# Side-chain replacements in an antibody Fv against a Bacillota transcriptional regulator

The surface covered by this antibody Fv lay mostly across the β-strands of a transcriptional regulator from Bacillota. It mixed nonpolar side chains with charged ones and was bordered by loops and a helix.

Target sequence: MHYLPAEERADVFAGYQRYTRDGGLHVFNVFVQKPFIAPPPENEPFAYPWHSGELLALYRDWLIRDSAEVVFDCNSSGVPHQHAMAKIAAQKVGG

Starting Fv: VH: QVQLRESGPGLVKPSQTLSLTCTVSGDSISSGDYAWNWIRQRPGRGLEWIGYIFYNGDTYYNPSLRSRIAISLETAKNQLSLRLSSVSAADTAIYYCARSDAFFFIIADNDGLEFWGQGTLVTVSS VL: DIQMTQSPSSLSASVGDRVTITCRASHNIGIFLNWYQQKPGKAPKLLIYAADTLESGVPSRFSGSGSRTDFTLTISSLQPEDFAAYYCQQSANFPLTFGQGTRLEIK

Here is the predicted structure of the unmutated complex.
Amino acid sequence: MHYLPAEERADVFAGYQRYTRDGGLHVFNVFVQKPFIAPPPENEPFAYPWHSGELLALYRDWLIRDSAEVVFDCNSSGVPHQHAMAKIAAQKVGG
Amino acid sequence: QVQLRESGPGLVKPSQTLSLTCTVSGDSISSGDYAWNWIRQRPGRGLEWIGYIFYNGDTYYNPSLRSRIAISLETAKNQLSLRLSSVSAADTAIYYCARSDAFFFIIADNDGLEFWGQGTLVTVSS
Amino acid sequence: DIQMTQSPSSLSASVGDRVTITCRASHNIGIFLNWYQQKPGKAPKLLIYAADTLESGVPSRFSGSGSRTDFTLTISSLQPEDFAAYYCQQSANFPLTFGQGTRLEIK
Repeated sequence: MHYLPAEERADVFAGYQRYTRDGGLHVFNVFVQKPFIAPPPENEPFAYPWHSGELLALYRDWLIRDSAEVVFDCNSSGVPHQHAMAKIAAQKVGG
Repeated sequence: QVQLRESGPGLVKPSQTLSLTCTVSGDSISSGDYAWNWIRQRPGRGLEWIGYIFYNGDTYYNPSLRSRIAISLETAKNQLSLRLSSVSAADTAIYYCARSDAFFFIIADNDGLEFWGQGTLVTVSS
Repeated sequence: DIQMTQSPSSLSASVGDRVTITCRASHNIGIFLNWYQQKPGKAPKLLIYAADTLESGVPSRFSGSGSRTDFTLTISSLQPEDFAAYYCQQSANFPLTFGQGTRLEIK
């Protein structure tokens, strides 16, 4: 699934965040757009990449237990390429 | 409660294609919240992630195996499948299917492999 | 690929002992580490995620700690049902990778 368009993200995440109990942890990974990462090969599934920092902004009221952006090599399509990925572990705090 | 069960041949000859099916009950493989994984455990070795598939058919494979792997969904039967081509004795293993929250879009309390099938042994031998 | 190295490969302990198993990552993986228990003939079972958070239904004698490259699974008072193999697994980057496992034998 890489079909969550940017305009839907705020509502989808707000809904999930509201139904999470205090102390609950969200762990997410999303592909991010970077100028040094070429578009994926045409034979890969279509994706809606995120902008750097967008995932963190959705969780600004949560405790960020960890976050990172990584680059990884991918060859699952038969054509060597790279992806950039944003990662977060965010914890809902009371109050 | 979700349950997963692997099935397939116990014995495959070298150079042939290994084909496995994972039947899911108590949940739908069409749910956009999950990814469906294959993992194997070779004799005397640890666990090796093979790859996963999303509900929409998007796949991601371990680069070490990618040229030989095809993972697919069979939505009408609530099943996913694994095909591994050109097998050798090195592919003898217990094969597991497992559900995770979608790795690139995980909306849950954890990012682990929470529900596993019981595994099926596949032996590659003449 | 991120290599995960567990120590020790096997150990024997008595009921009631405190047991510690370590896992080292070849790269900084933050807190994105999971622990699994696998009993003989069974599939792995998730014990701990995000380095230190217990999965629902897991007894409180299990705990996890660590970040970046060094992680520890601790069983504070070993029980007979804890005889199993234990695996760490990183979820920080692709491909997902597991440690080679630690076999825990009860004396």

HC and LC denote the binder's heavy and light chains, and numbering runs sequentially along each chain rather than following an antibody scheme. All structures and binding effects were computed, and experiments might show otherwise. Each mutant was built on, and compared with, the best design up to that point, called the working design.

## 1. LC I31P

The LC I31P change was predicted to hurt binding severely. In CDR-L1, the isoleucine had rested against target R65, D66 and A89, and its backbone had formed a hydrogen bond with D66. The mutant could not be placed reliably on the target. Proline lacks an amide hydrogen and restricts the backbone, so it may have disrupted that bond or the shape of the loop. The starting Fv remained the working design.

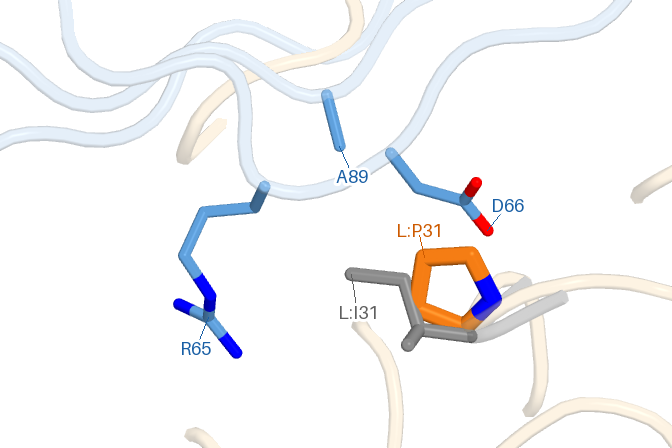
LC I31P overlaid on the earlier pose, with the old side chain in gray, the new one in orange and target R65, D66 and A89 in blue. The close-ups each come from a single predicted structure, whose polar contacts are dashed; some don't hold up in repeat predictions, and the text doesn't count them.

## 2. LC F32G

Compared with the working design, LC F32G was computed to be far worse. This CDR-L1 phenylalanine had lain across target strand residues V27, D66, K87, I88 and A89, and no dependable binding arrangement emerged without it. Glycine removes the whole ring and makes the backbone more flexible, either of which could have undermined the fit. The phenylalanine was kept.

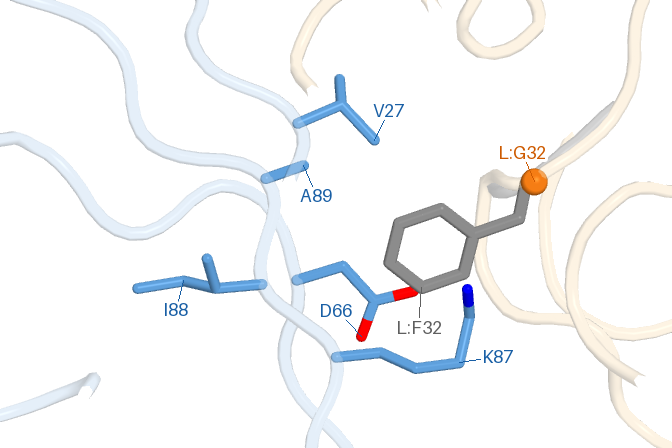
LC F32G superimposed on the earlier pose, beside target V27, D66, K87, I88 and A89.

## 3. HC F103N + HC F105M + LC F32V

Engineered into the working design, HC F103N + HC F105M + LC F32V greatly loosened predicted binding. In CDR-H3, HC F103 had touched target N29, while HC F105 had met target L4 and F13. The mutant gave up these rings along with that of LC F32, and its position on the target became uncertain. Given mutant 2, the LC replacement was a plausible cause, but its effect could not be separated from the others. None was retained.

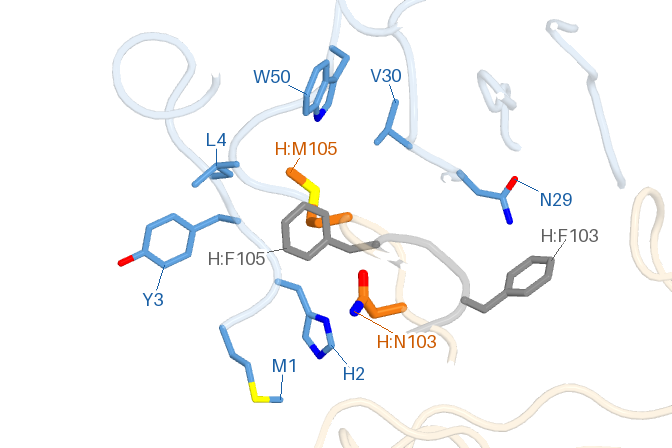
HC F103N + HC F105M with target M1, H2, Y3, L4, N29, V30 and W50.

## 4. HC F104L + LC I31V + LC F94V

Next came HC F104L + LC I31V + LC F94V, which sharply worsened modelled binding. HC F104 in CDR-H3 had contacted target F31, LC F94 in CDR-L3 had contacted target F72, and LC I31 had covered target R65, D66 and A89. The mutant yielded no trustworthy complex. Every new side chain was nonpolar but smaller, suggesting that too much packing had been lost, although no single site could be blamed. The set was discarded.

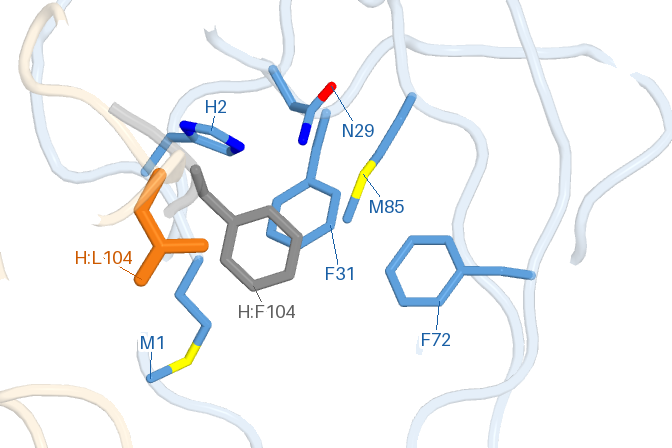
HC F104L among target M1, H2, N29, F31, F72 and M85.

## 5. HC D58N + HC F104H + HC F105I

In the model, HC D58N + HC F104H + HC F105I appeared to leave the Fv better at binding. In CDR-H2, HC N58 shed a negative charge but stayed against target P45, which HC N56 now also touched. HC H104 maintained the contact with target F31 through a smaller, more polar ring. HC I105 met target H2, whereas the phenylalanine had met L4 and F13.

Removing a charge near target E44 may have helped, as may the repacking of CDR-H3, but neither was tested alone. All three replacements entered the working design.

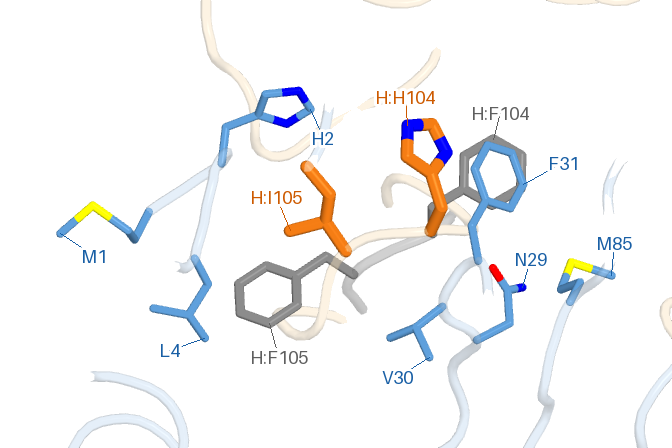
HC F104H + HC F105I with target M1, H2, L4, N29, V30, F31 and M85.

## 6. LC E55H

Against the new working design, LC E55H was predicted to bind better. Neither glutamate nor histidine at this CDR-L2 position made a persistent contact with the target, so the contacts did not explain the gain. An indirect effect of losing the negative charge was possible. The histidine was carried forward.

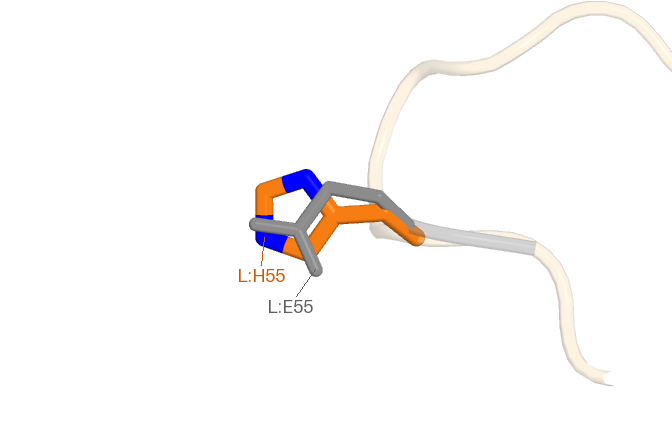
LC E55H, with no target residue near enough to be drawn.

## 7. HC I107V

Introduced into the working design, HC I107V roughly preserved predicted binding. This CDR-H3 isoleucine had touched target Y16 in the starting complex, but by this stage it had no stable partner, and valine found none either. Trimming one carbon from such a side chain presumably cost little. With no clear gain, isoleucine stayed.

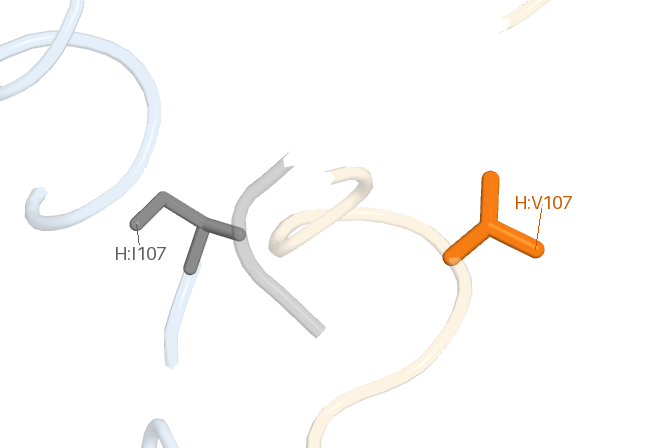
HC I107V, with the earlier binder overlaid on the new pose and no target residue close enough to show.

## 8. LC S91V

The next mutant, LC S91V, worsened computed binding. This CDR-L3 residue formed a hydrogen bond to target K87 through its backbone, and valine retained it, leaving no lost contact to account for the result. A branched, nonpolar side chain may have suited the loop less well than the small serine with its hydroxyl. The replacement was dropped.

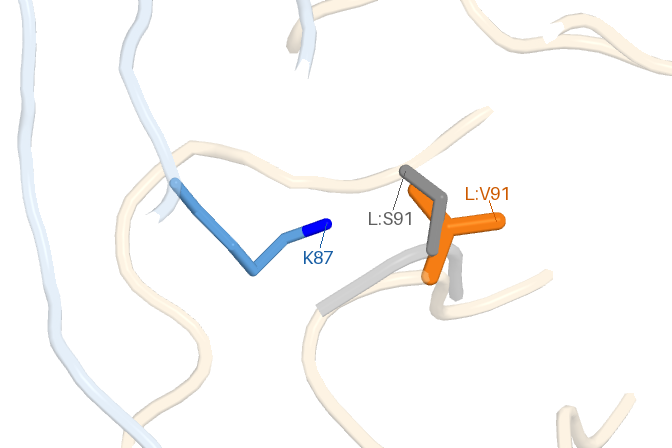
LC S91V beside target K87.

## 9. LC F32Y

In the model, LC F32Y left the Fv far worse at binding. Tyrosine still lay against target V27, D66, K87 and I88, and it added hydrogen bonds to D66 and to the backbones of D66 and A89. However, its packing against A89 disappeared, as did the backbone hydrogen bond from LC I31 to target D66 and a salt bridge between HC D111 and target K87.

The added hydroxyl seemed to find partners only by disturbing existing interactions, and burying it would also have meant stripping away water. New hydrogen bonds thus brought no net benefit, and phenylalanine remained.

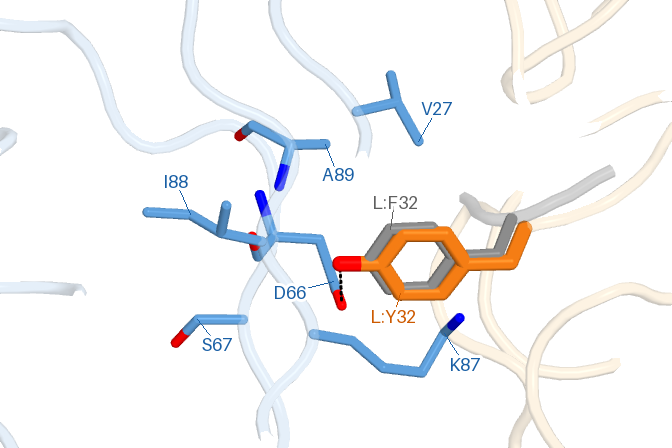
LC F32Y with target V27, D66, S67, K87, I88 and A89.

## 10. LC F32W

The LC F32W change was predicted to hurt binding badly. Tryptophan reached target D66, K87, I88 and A89 but missed V27. LC Y49 also parted from target V27, LC I31 from target A89, and HC Y60 from target F31. The larger ring probably shifted the Fv on the surface. Together with glycine and tyrosine, it suggested a site closely matched to the size and nonpolar character of phenylalanine, which was again kept.

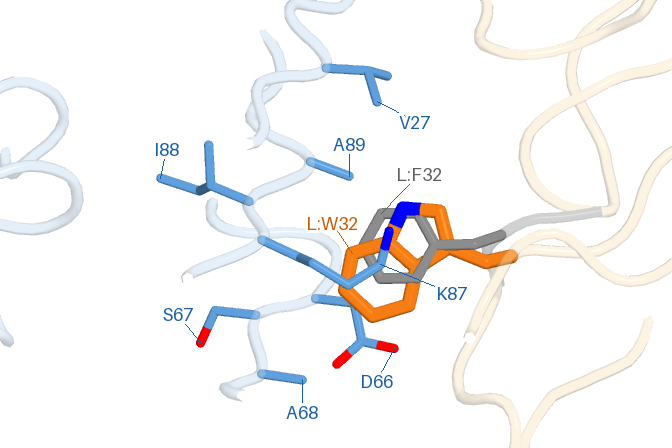
LC F32W with target V27, D66, S67, A68, K87, I88 and A89.

## 11. LC A50L

Relative to the working design, LC A50L was computed to bind less well. The CDR-L2 alanine had only grazed target L25, V27 and R65. Leucine settled against the nonpolar L25, V27 and A89, and HC H104 gained a contact with target N29. In exchange, LC I31 lost target A89, HC Y60 lost target F31, and HC Y61 lost target S76. Leucine suited the local chemistry, but its bulk may have displaced other parts of the interface. It was not adopted.

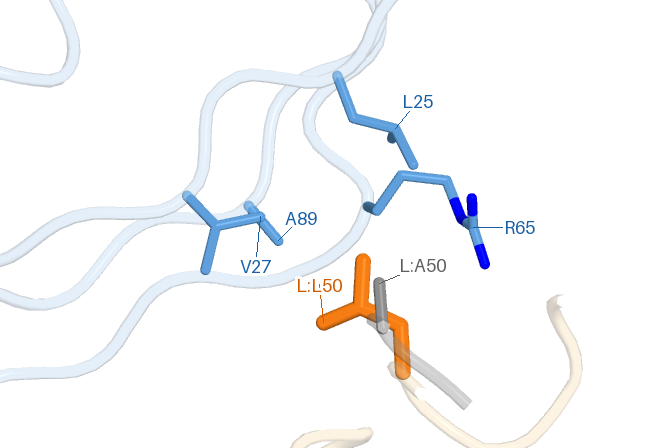
LC A50L facing target L25, V27, R65 and A89.

## 12. LC I31M

Built into the working design, LC I31M greatly weakened predicted binding. Methionine kept the contacts with target R65, D66 and A89, including the backbone hydrogen bond. Farther away, HC N58 gained target E44 and HC Y61 lost target S76. These modest shifts did not explain so large a decline, although the compact, branched shape of isoleucine may have mattered. The working design was unchanged.

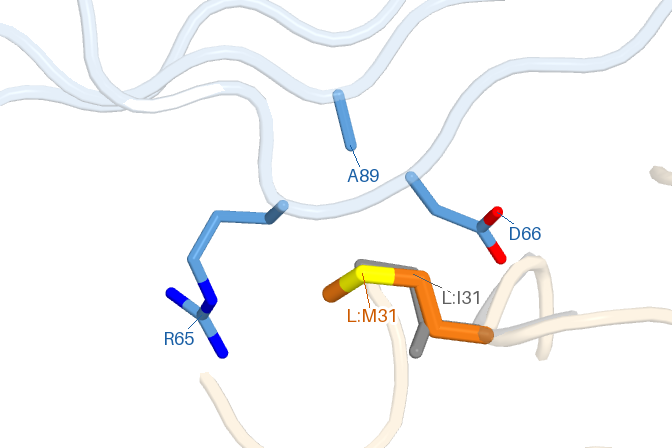
LC I31M against target R65, D66 and A89.

## 13. HC Y55W + LC A92L + LC F94M

Next came HC Y55W + LC A92L + LC F94M, which improved modelled binding. In CDR-L3, LC A92 had only brushed target V70 and M85, whereas leucine packed against V70. LC M94 held on to target F72 but gave up the phenylalanine's contact with M85. In CDR-H2, HC W55 stayed peripheral, skimming target H2 instead of Y3. HC I105 also regained its contact with target H2, which had lapsed since mutant 5.

Better nonpolar coverage of target V70 was a reasonable explanation, though no mutant isolated it. All three replacements were carried forward.

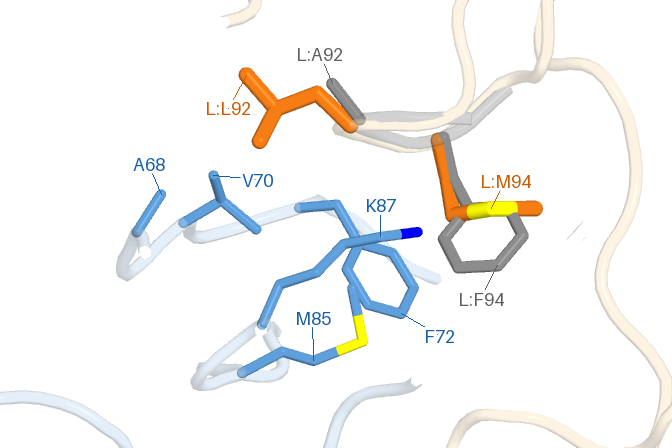
LC A92L + LC F94M with target A68, V70, F72, M85 and K87.

## 14. HC Y61E

In the model, HC Y61E appeared to leave binding about the same. The CDR-H2 tyrosine had leaned on target S76 and formed a backbone hydrogen bond with it, while glutamate made only a glancing contact with target N75. These interactions with the target loop apparently contributed little, or their loss was offset. Tyrosine was retained.

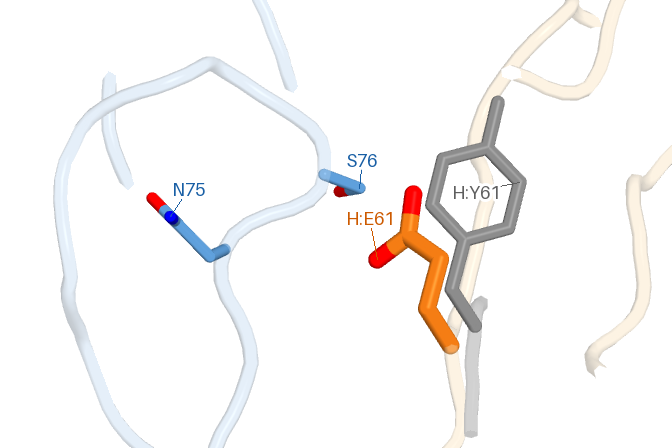
HC Y61E near target N75 and S76.

## 15. HC I107L + HC D111E + LC F32Q

The HC I107L + HC D111E + LC F32Q combination was predicted to damage binding severely. In the working design, HC I107 now nestled among target F13, Y16, H26 and F28. HC D111, also in CDR-H3, touched target V27 and formed the salt bridge with K87. The mutant had no well-defined placement on the target.

Both HC replacements were conservative, although they altered branching or reach. Polar glutamine in place of LC F32 was the likeliest cause in view of the earlier mutants, but the effects were confounded. None was kept.

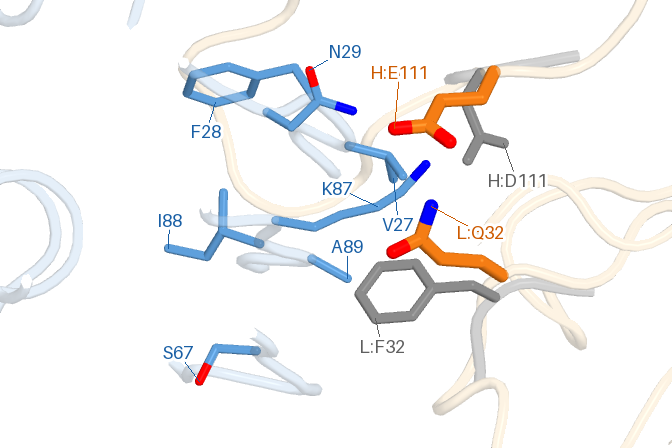
HC D111E + LC F32Q overlaid on the earlier pose, with target V27, F28, N29, S67, K87, I88 and A89.

## 16. HC S31G + LC N93M + LC M94F

Set against the working design, HC S31G + LC N93M + LC M94F was computed to be worse. In CDR-H1, glycine lost the serine's faint contact with target H2. In CDR-L3, LC M93 still touched target V70 but lacked the asparagine's hydrogen bond to the backbone of V71, while the restored LC F94 kept target F72 and recovered M85. Elsewhere, HC N56 lost a hydrogen bond to target Y3, and HC I105 separated from target H2.

The lost interactions may have outweighed the recovered packing, though the share of each replacement was unknown. The set was rejected.

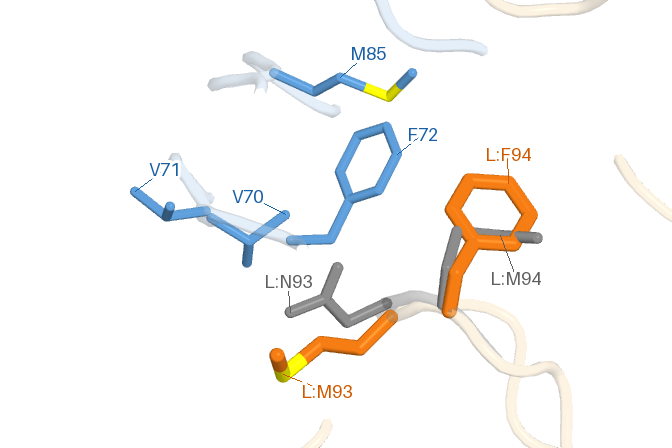
LC N93M + LC M94F with target V70, V71, F72 and M85.

## The resulting design

Mutant 13 was the best design overall. It carried HC Y55W + HC D58N + HC F104H + HC F105I together with LC E55H + LC A92L + LC F94M. It was predicted to bind far better than the starting Fv, and its interface was modelled with confidence.

Final Fv: VH: QVQLRESGPGLVKPSQTLSLTCTVSGDSISSGDYAWNWIRQRPGRGLEWIGYIFWNGNTYYNPSLRSRIAISLETAKNQLSLRLSSVSAADTAIYYCARSDAFHIIIADNDGLEFWGQGTLVTVSS VL: DIQMTQSPSSLSASVGDRVTITCRASHNIGIFLNWYQQKPGKAPKLLIYAADTLHSGVPSRFSGSGSRTDFTLTISSLQPEDFAAYYCQQSLNMPLTFGQGTRLEIK

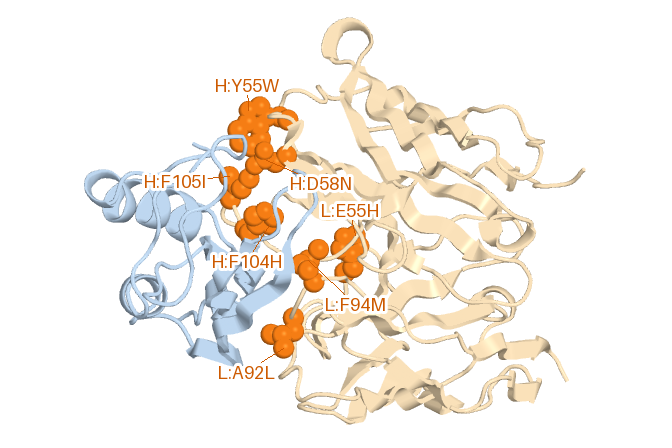
The whole final complex, with the target in pale blue, the binder in pale orange and the side chains that differ from the start as orange spheres.

## What the predictions favored for this target

The clearest preference lay in CDR-L1: isoleucine at LC 31 over target R65, D66 and A89, and phenylalanine at LC 32 across target V27, D66 and K87 to A89. Every mutant that altered either fared far worse. Small residues were preferred at LC 50 and LC 91, where alanine and serine outperformed bulkier nonpolar replacements. Around this patch, the best design paired HC D111 with target K87 and LC D52 with target R65, although neither salt bridge was tested alone.

Other regions offered more room for change. In CDR-L3, the favored combination placed leucine at LC 92 on target V70, a hydrogen-bonding asparagine at LC 93 by target V71, and methionine at LC 94 on target F72. In CDR-H3, it placed rings at HC 103 and HC 104 along target F28, N29 and F31, with isoleucines at HC 105 by target H2 and at HC 107 among the target's aromatic residues. Most of this evidence came from grouped replacements. Histidine at LC 55 helped by itself despite having no steady contact, and HC 61 tolerated glutamate.

The predictions argued against proline or methionine at LC 31, against shrinking, enlarging or adding polarity to LC F32, and against gaining a local contact at the expense of those already holding the interface together.